# Shaping a nanobody against a PqqD family protein

The surface this nanobody covers centres on a helix, where acidic side chains flank a small hydrophobic patch. Nearby lie the edge of a beta strand and the start of the chain. The target is a PqqD family protein from an Alphaproteobacteria bacterium.

Target sequence: MKPETRYKLDTKALTFEKFDDELIVINLARGTYSSLTGGAPAIFDLLAEARSATDIARLFGFDPDKSLERVSEIAAFLHLLVDNGFVGCVADGPSSPPPPNPFAWSEPAIEVFHDLSDLMKLDPIHEVDAEAGWPTKPQ

Starting nanobody: QVQLVESGGGLVQVGGSLRLSCVVSGSISRIYLIGWYRQAPGKRREMVADILKDGDTLYAGSVKGRFTISRDNAKKTSYLQMNNVKPEDTGVYYCRLLSTRSYWGQGTQVTVSS

Co-folded model of the target and the binder:
């Protein structure tokens, strides 16, 4: 992954909701349920527009040429987001302007739960529609 | 769980070479970054080199051209080849990995003598 490669949320498959310091993301196409904490919700929000690891580092107030460790950390997290189906690589296009204030940096963290798929197989009658918060047995 | 074990540290003469290894063990999801950091006495821990999941590398300016980071994904091992070492390379070298969160090793001592 090159630090200038730009990524954008693939929102067609995602449902998400924010709770103070935590972002809950449901990916129905993958059957996953994820909890994003630390710096992860802020990075997720920034990816509403196409952005690179270098872009994101700048938006957190770092100089990408001097804070190489921050660029590496963001790039690794973007790779994780690609693997989990949250973002796709975007061809060149106009960059969105940065927000007026830099974000406070915190190390991003995620917890991915695959239990929704396993739970659905074992007891589909008690399946919960995490997007709607309802059991999915009838429709 | 997850353990990072560094090895290969020791005494090395100025201008010499040393190879550090970091073995990752335990049940861990996909690794997105393995890196090496170092801490000299009385100084803050600093980044030395990172290697990302796709093989891309980043180096601190002080080691670029002298050190090479690599990884063997099958063995879950990272290597730091240290060539043409200098006295300022003396310190404790820590392995770090990023998966869903960050993990650190306990470190291995490297001492560069004249």
């Amino acid at each position: 992954m090159k630090p200038e490669t730009r990524y954008k949320l693939d929102t067609k498959a995602l449902t998400f909701e924010k709770f103070d310091d935590e972002l809950i993301v449901i990916n129905l196409a993958r059957g996953t349920y994820s909890s994003l904490t630390g710096g992860a919700p802020a990075i997720f929000d920034l990816l509403a527009e196409a952005r690179s690891a270098t872009d994101i580092a700048r938006l957190f107030g770092f100089d990408p040429d001097k804070s190489l460790e921050r660029v590496s950390e963001i790039a690794a997290f973007l790779h994780l987001l690609v693997d989990n189906g949250f973002v796709g690589c975007v061809a060149d296009g106009p960059s969105s302007p940065p927000p007026p204030n830099p974000f406070a940096w915190s190390e991003p963290a995620i917890e991915v739960f695959h239990d929704l798929s396993d739970l659905m197989k074992l007891d589909p009658i008690h399946e919960v529609d995490a997007e709607a918060g309802w059991p999915t047995k009838p429709q | 769980q997850v353990q990072l074990v560094e090895s290969g540290g020791g005494l090395v003469q100025v201008g010499g070479s040393l190879r550090l290894s970091c073995v990752v063990s335990g049940s861990i999801s996909r690794i997105y970054l393995i890196g090496w950091y170092r801490q000299a006495p009385g100084k803050r821990r600093e980044m030395v080199a990172d290697i990302l999941k796709d093989g891309d590398t980043l180096y601190a300016g002080s080691v670029k051209g002298r050190f090479t980071i690599s990884r063997d994904n099958a063995k879950k091992t990272s290597y730091l080849q240290m060539n043409n070492v200098k006295p300022e390379d003396t310190g404790v070298y820590y392995c770090r990995l990023l998966s869903t969160r960050s993990y650190w090793g306990q470190g291995t001592q490297v001492t560069v003598s004249s």

All structures and outcomes here are computed predictions, untested by experiment. Residues are numbered sequentially along each chain, not by an antibody scheme, and each variant mutates the best design so far.

## 1. R30E and Y32S

Problem: Should R30E with Y32S be considered a gain-of-binding variant?

Solution: No, predicted binding falls sharply, with no reliable pose. In the binder's CDR1 loop, Arg30 forms a salt bridge with target Asp83, while Tyr32 hydrogen-bonds to that aspartate and rests against target Ala76, His79 and Leu80. Reversing the charge, removing the ring or both could be responsible.

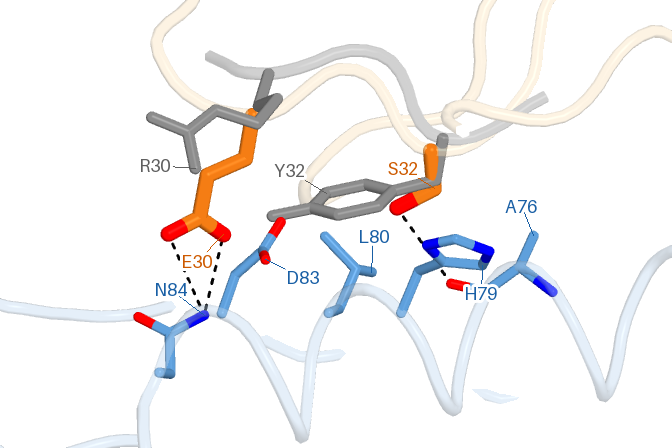
Y32S and R30E, with old side chains gray and new ones orange, near target Ala76, His79, Leu80 and Asp83 in blue. In every panel, a dashed line is a polar contact in that particular model; some don't hold up in repeat predictions, and the text doesn't count them.

## 2. Y32L and L33Y

Problem: Y32L plus L33Y: good idea or bad idea for binding?

Solution: Bad idea; predicted binding plummets and the pose becomes uncertain. Leucine cannot supply binder Tyr32's hydrogen bond, and tyrosine may be too bulky where binder Leu33 meets target Ser72 and Ala76.

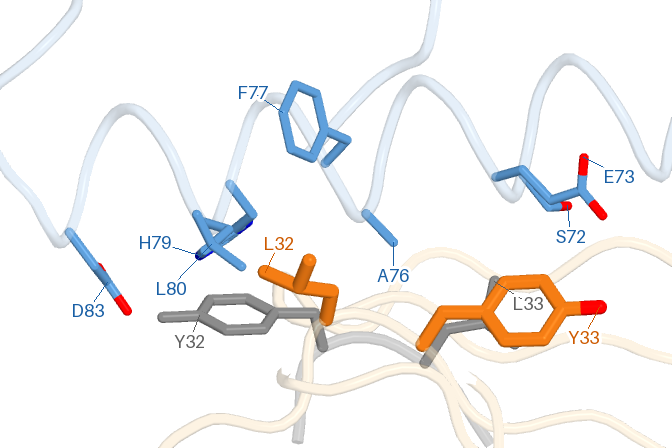
Y32L and L33Y, overlaid on the earlier pose, near target Ser72, Ala76 and Asp83.

## 3. Y32P and Y59F

Problem: Does Y32P with Y59F raise, lower or preserve binding?

Solution: It greatly lowers predicted binding, leaving no dependable pose. Proline removes binder Tyr32's ring and constrains the backbone. Binder Tyr59 only grazes target Leu68, so Y32P seems the likelier cause, though it is not isolated.

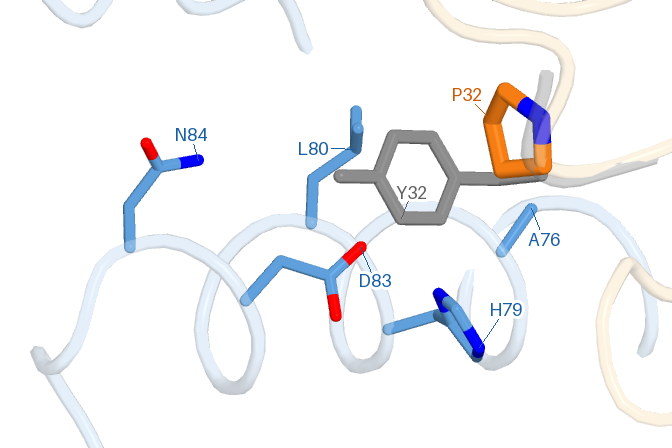
Y32P beside target Ala76, His79, Leu80 and Asp83.

## 4. L33I and R96K

Problem: Could you tell me whether L33I with R96K improves affinity?

Solution: No, predicted affinity drops steeply, and no convincing complex emerges. Binder Arg96 forms salt bridges with target Glu73 and Glu107, which lysine's smaller charged group may struggle to span. Isoleucine branches closer to the backbone than leucine and might fit the helix poorly.

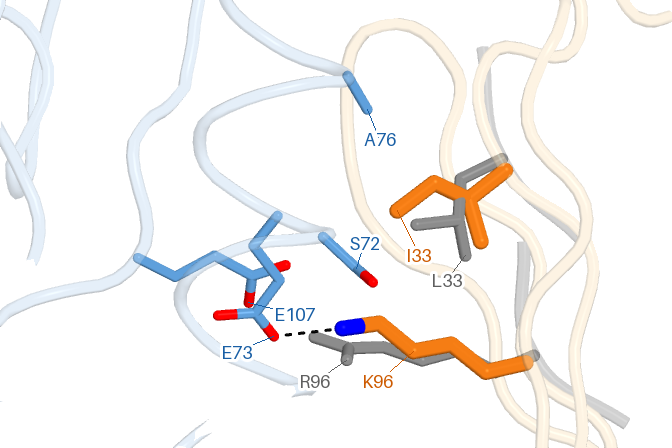
L33I and R96K with target Ser72, Glu73, Ala76 and Glu107.

## 5. T100V

Problem: Is T100V a gain, a loss or neutral for binding?

Solution: A predicted loss. In CDR3, binder Thr100 leans on target Ile110 and shares a backbone hydrogen bond with it. The similarly shaped valine keeps both interactions, so the contacts do not explain the decline.

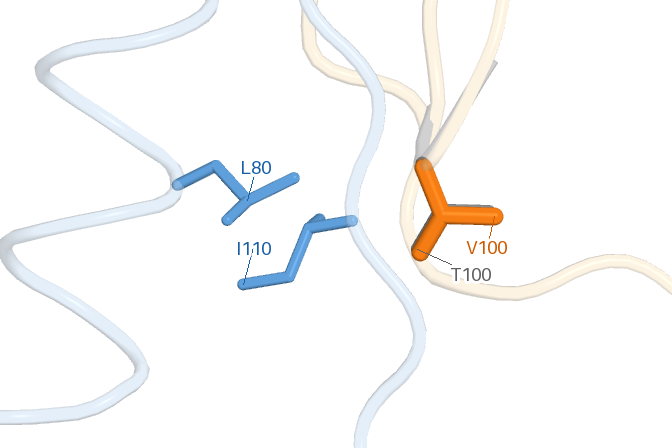
T100V beside target Leu80 and Ile110.

## 6. L33A and L58E

Problem: Does L33A with L58E count as a gain in binding?

Solution: No, the predicted loss is large, and the pose is unreliable. Alanine shortens binder Leu33's reach toward target Ser72 and Ala76. Glutamate puts a charge where binder Leu58 meets the hydrophobic target Leu68. Either could hurt.

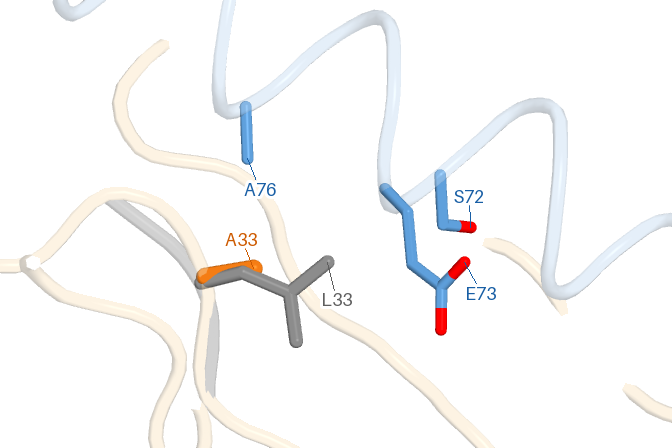
L33A, overlaid on the earlier pose, near target Ser72, Glu73 and Ala76.

## 7. Y32N and T100I

Problem: Is pairing Y32N with T100I a good idea or a bad one?

Solution: A bad one; modelled binding is far weaker, without a trustworthy pose. Asparagine probably cannot cover the helix as binder Tyr32 does, and isoleucine resembles the valine already disfavored at position 100.

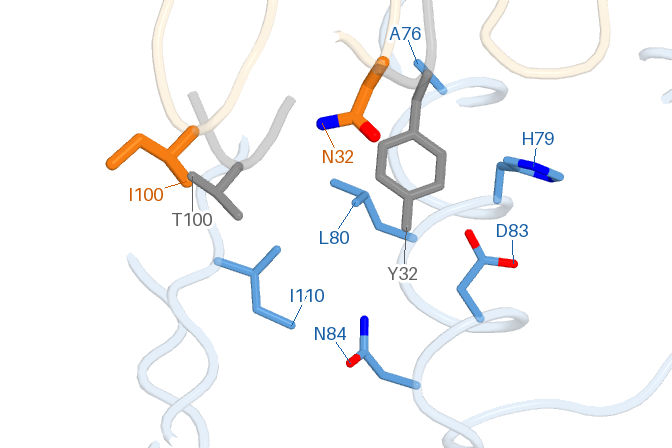
Y32N and T100I with target His79, Leu80, Asp83 and Ile110.

## 8. T100G

Problem: Does T100G raise, lower or preserve binding?

Solution: It raises predicted binding and is carried forward. Glycine gives up packing against target Ile110 but keeps the backbone hydrogen bond, and binder Ser102 gains a backbone hydrogen bond to target Glu107. A more flexible loop may settle better along the strand.

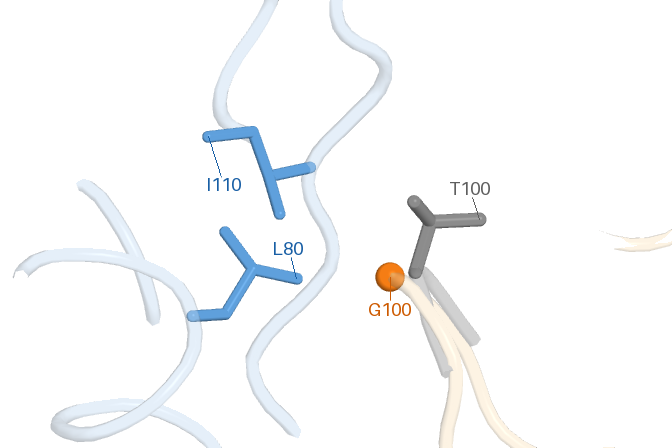
T100G beside target Leu80 and Ile110.

## 9. R30K and D56M

Problem: Can you say whether R30K with D56M improves affinity?

Solution: Yes, predicted affinity improves, and both join the best design so far. Binder Lys30 preserves the salt bridge to target Asp83. In CDR2, Asp56 only brushes target Met1 and Lys2, whereas methionine nestles against target Pro3. That nonpolar contact plausibly helps, but neither mutation is tested alone.

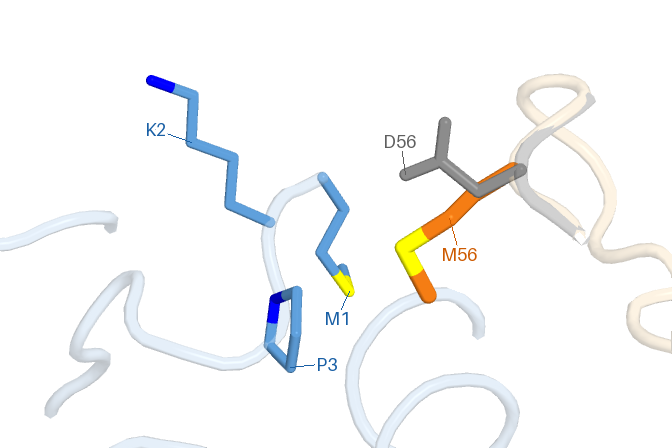
D56M near target Met1, Lys2 and Pro3.

## 10. L33N and G100Y

Problem: Gain, loss or neutral: which describes L33N with G100Y?

Solution: A loss in predicted binding. Binder Asn33 hydrogen-bonds to target Ser72, while binder Tyr100 contacts target Leu80, Ile110 and Val112 and hydrogen-bonds to Asn84. However, the pose shifts, the backbone bond to target Ile110 disappears, and binder Leu58 leaves target Leu68. The added contacts apparently cannot compensate.

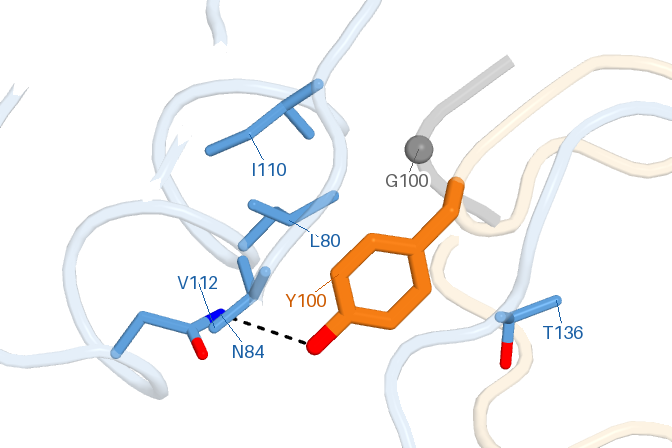
G100Y among target Leu80, Asn84, Ile110 and Val112.

## 11. Y32A and D54W

Problem: Is Y32A with D54W a gain-of-binding variant?

Solution: No, computed binding drops heavily, and the nanobody cannot be placed with confidence. Alanine strips away binder Tyr32's ring. Bulky tryptophan replaces binder Asp54, which hydrogen-bonds to the backbone of target Met1. Both may contribute.

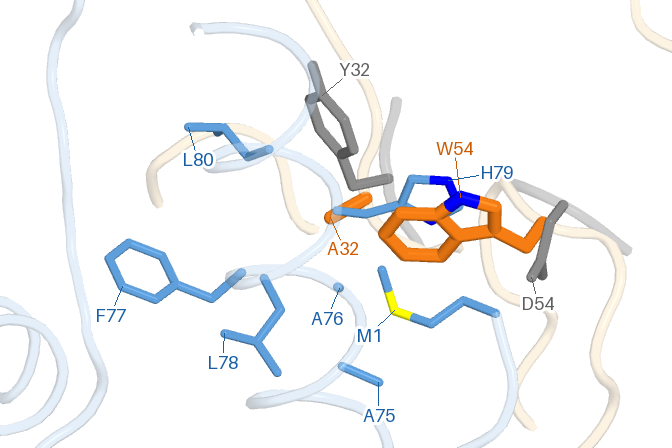
D54W and Y32A, overlaid on the earlier pose, near target Met1, Ala76, His79 and Leu80.

## 12. Y32S and R101W

Problem: Y32S with R101W: good idea or bad?

Solution: Bad; expected binding is much weaker, and the pose is unresolved. Binder Arg101 scarcely reaches target Glu107 and Ala109, so suspicion falls again on losing Tyr32, although the tryptophan is not cleared.

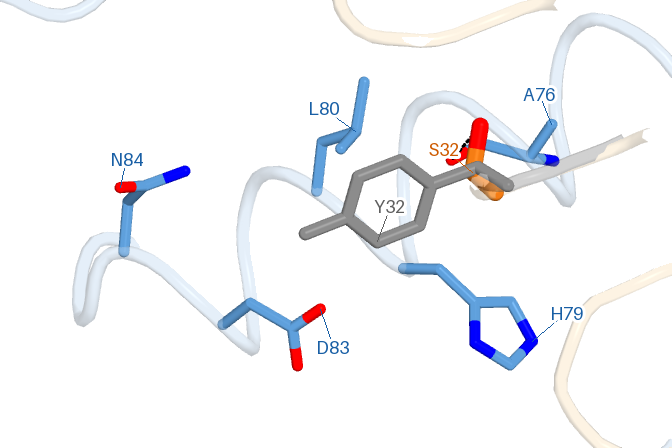
Y32S facing target Ala76, His79, Leu80 and Asp83.

## 13. D54Y and S102D

Problem: Is binding raised, lowered or preserved by D54Y with S102D?

Solution: Predicted binding is greatly lowered. The pose shifts, and binder Tyr54 hydrogen-bonds to target Asp83 instead of Met1. Binder Asp102 loses serine's hydrogen bonds to target Glu107 and puts a negative charge beside it, suggesting that repulsion plays a part.

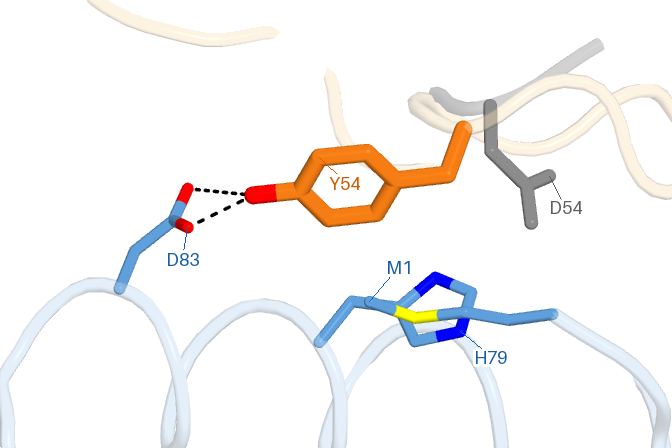
D54Y with target Met1, His79 and Asp83.

## 14. G100K

Problem: Would you say G100K improves affinity?

Solution: No, modelled affinity falls a long way. Lysine loses the backbone hydrogen bond to target Ile110 and merely skims the surrounding Leu80, Ala109 and Val112. This nonpolar patch probably offers a charged side chain little in return.

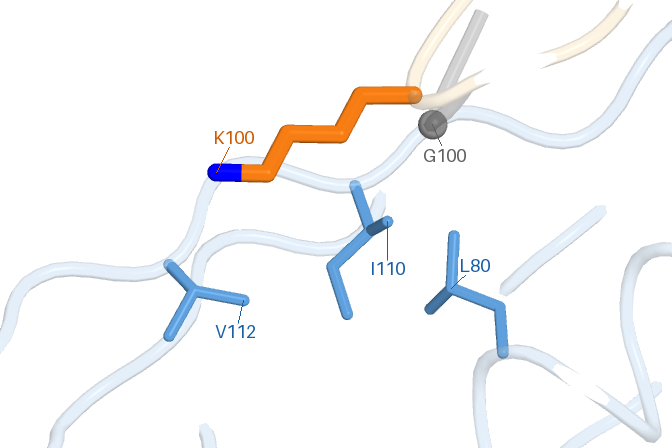
G100K near target Leu80, Ile110 and Val112.

## 15. Y32Q and L33S

Problem: How would you label Y32Q with L33S: gain, loss or neutral?

Solution: A predicted loss. Binder Gln32 still lies against target Ala76 and Leu80 but loses His79 and Asp83, while binder Ser33 hardly reaches the helix. A pose survives without the tyrosine, though the thinner coverage may explain the decline.

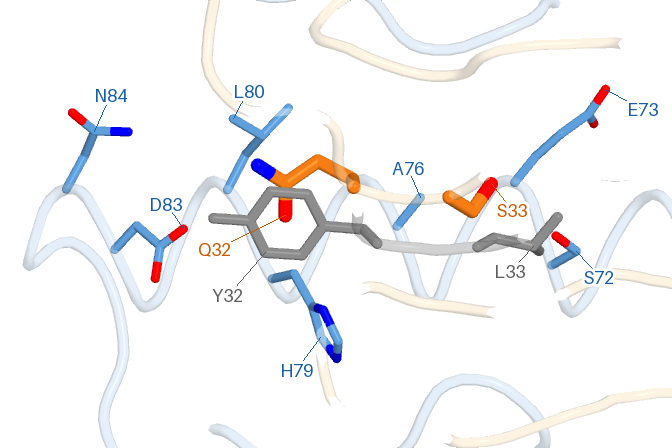
Y32Q and L33S along target Ser72, Ala76, Leu80 and Asp83.

## 16. L58I and R101Y

Problem: Should L58I with R101Y be called a gain?

Solution: No, predicted binding is about the same, so neither is kept. Binder Ile58 retains leucine's contacts with target Leu68 and Ser72. Binder Tyr101 adds packing against target Ala109 and Glu111 and a hydrogen bond to the latter, with no evident net benefit.

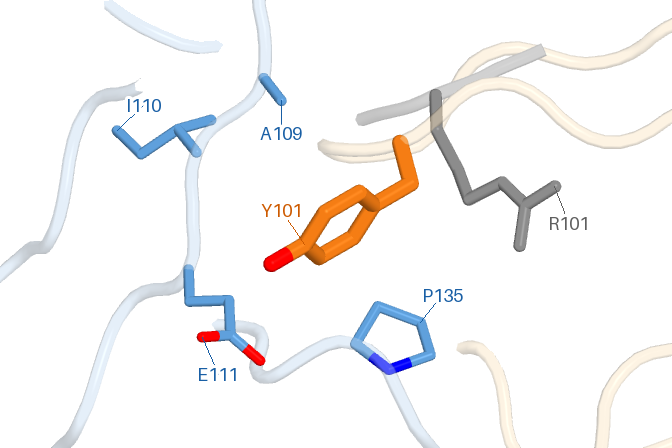
R101Y beside target Ala109, Ile110 and Glu111.

## 17. L52T and Y59M

Problem: L52T plus Y59M: good or bad for binding?

Solution: Neither, really. Predicted binding holds steady, and the best design so far stands. Binder Thr52 loses leucine's contacts with target Ala75 and Ala76, binder Met59 makes no lasting contact, and binder Leu33 moves its packing to target Glu73. The contacts do not reveal why this costs so little.

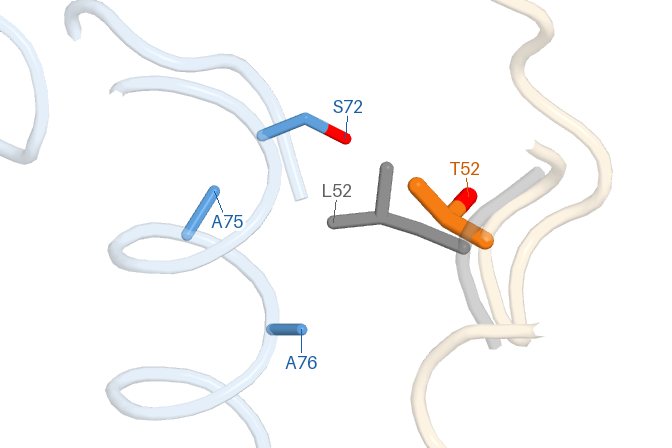
L52T near target Ser72, Ala75 and Ala76.

## 18. K53S and L58S

Problem: Does K53S with L58S raise, lower or preserve binding?

Solution: It raises predicted binding, and both are kept. Binder Lys53 gives up its contact with target His79 and its salt bridge to Asp83, while binder Leu58 gives up packing against target Leu68 and Ser72. The serines make only glancing contact, so the contacts leave this gain unexplained. Smaller side chains might ease crowding around CDR2.

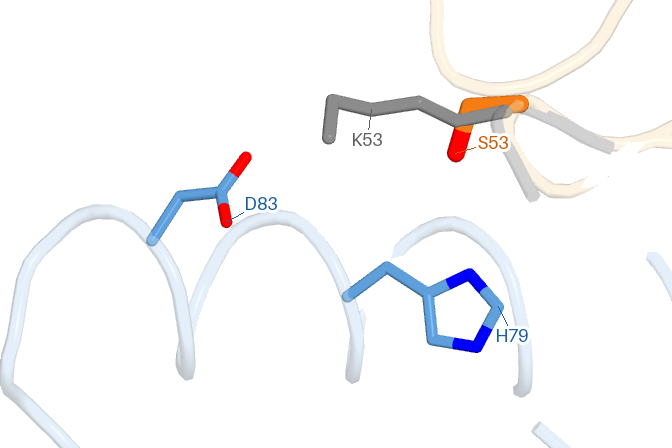
K53S beside target His79 and Asp83.

## What this target wants

The best design overall combines R30K, K53S, D56M, L58S and T100G. It is predicted to bind far better than the start, with a confidently modelled interface.

Final sequence: QVQLVESGGGLVQVGGSLRLSCVVSGSISKIYLIGWYRQAPGKRREMVADILSDGMTSYAGSVKGRFTISRDNAKKTSYLQMNNVKPEDTGVYYCRLLSGRSYWGQGTQVTVSS

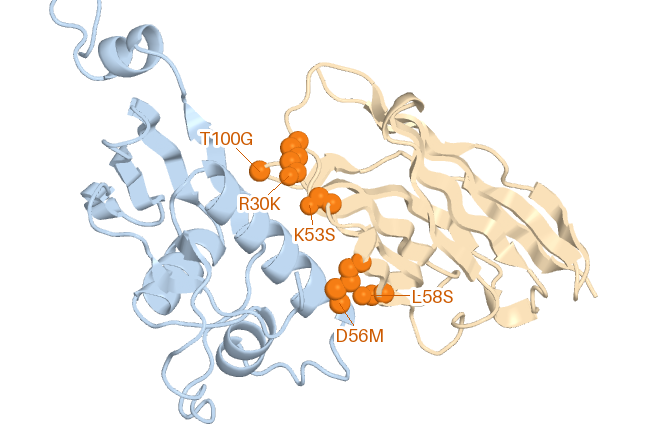
The final complex, with the target pale blue, the binder pale orange and side chains that differ from the start as orange spheres.

Along the helix, the predictions favor tyrosine at binder position 32, covering the hydrophobic patch and hydrogen-bonding to target Asp83, with leucine at 33. Every variant replacing either fares worse, though always alongside another mutation. Binder Met47, Asp50 and Leu98 also meet the helix but are untested.

The target's acidic residues appear to want positive or hydrogen-bonding partners: lysine or arginine at binder position 30 for Asp83, arginine at 96 for Glu69, Glu73 and Glu107, and serine at 102 for Glu107.

At the strand, the clearest preference is glycine at binder position 100, with its backbone bond to target Ile110. In CDR2, the favored combination has aspartate at 54 for target Met1, methionine at 56 for target Pro3, and serines at 53 and 58.

The predictions argue against losing binder Tyr32, putting negative charges opposite the target's acidic residues, and enlarging position 100. Extra side-chain contacts are no guarantee of better predicted binding, especially when a backbone hydrogen bond is lost along the way.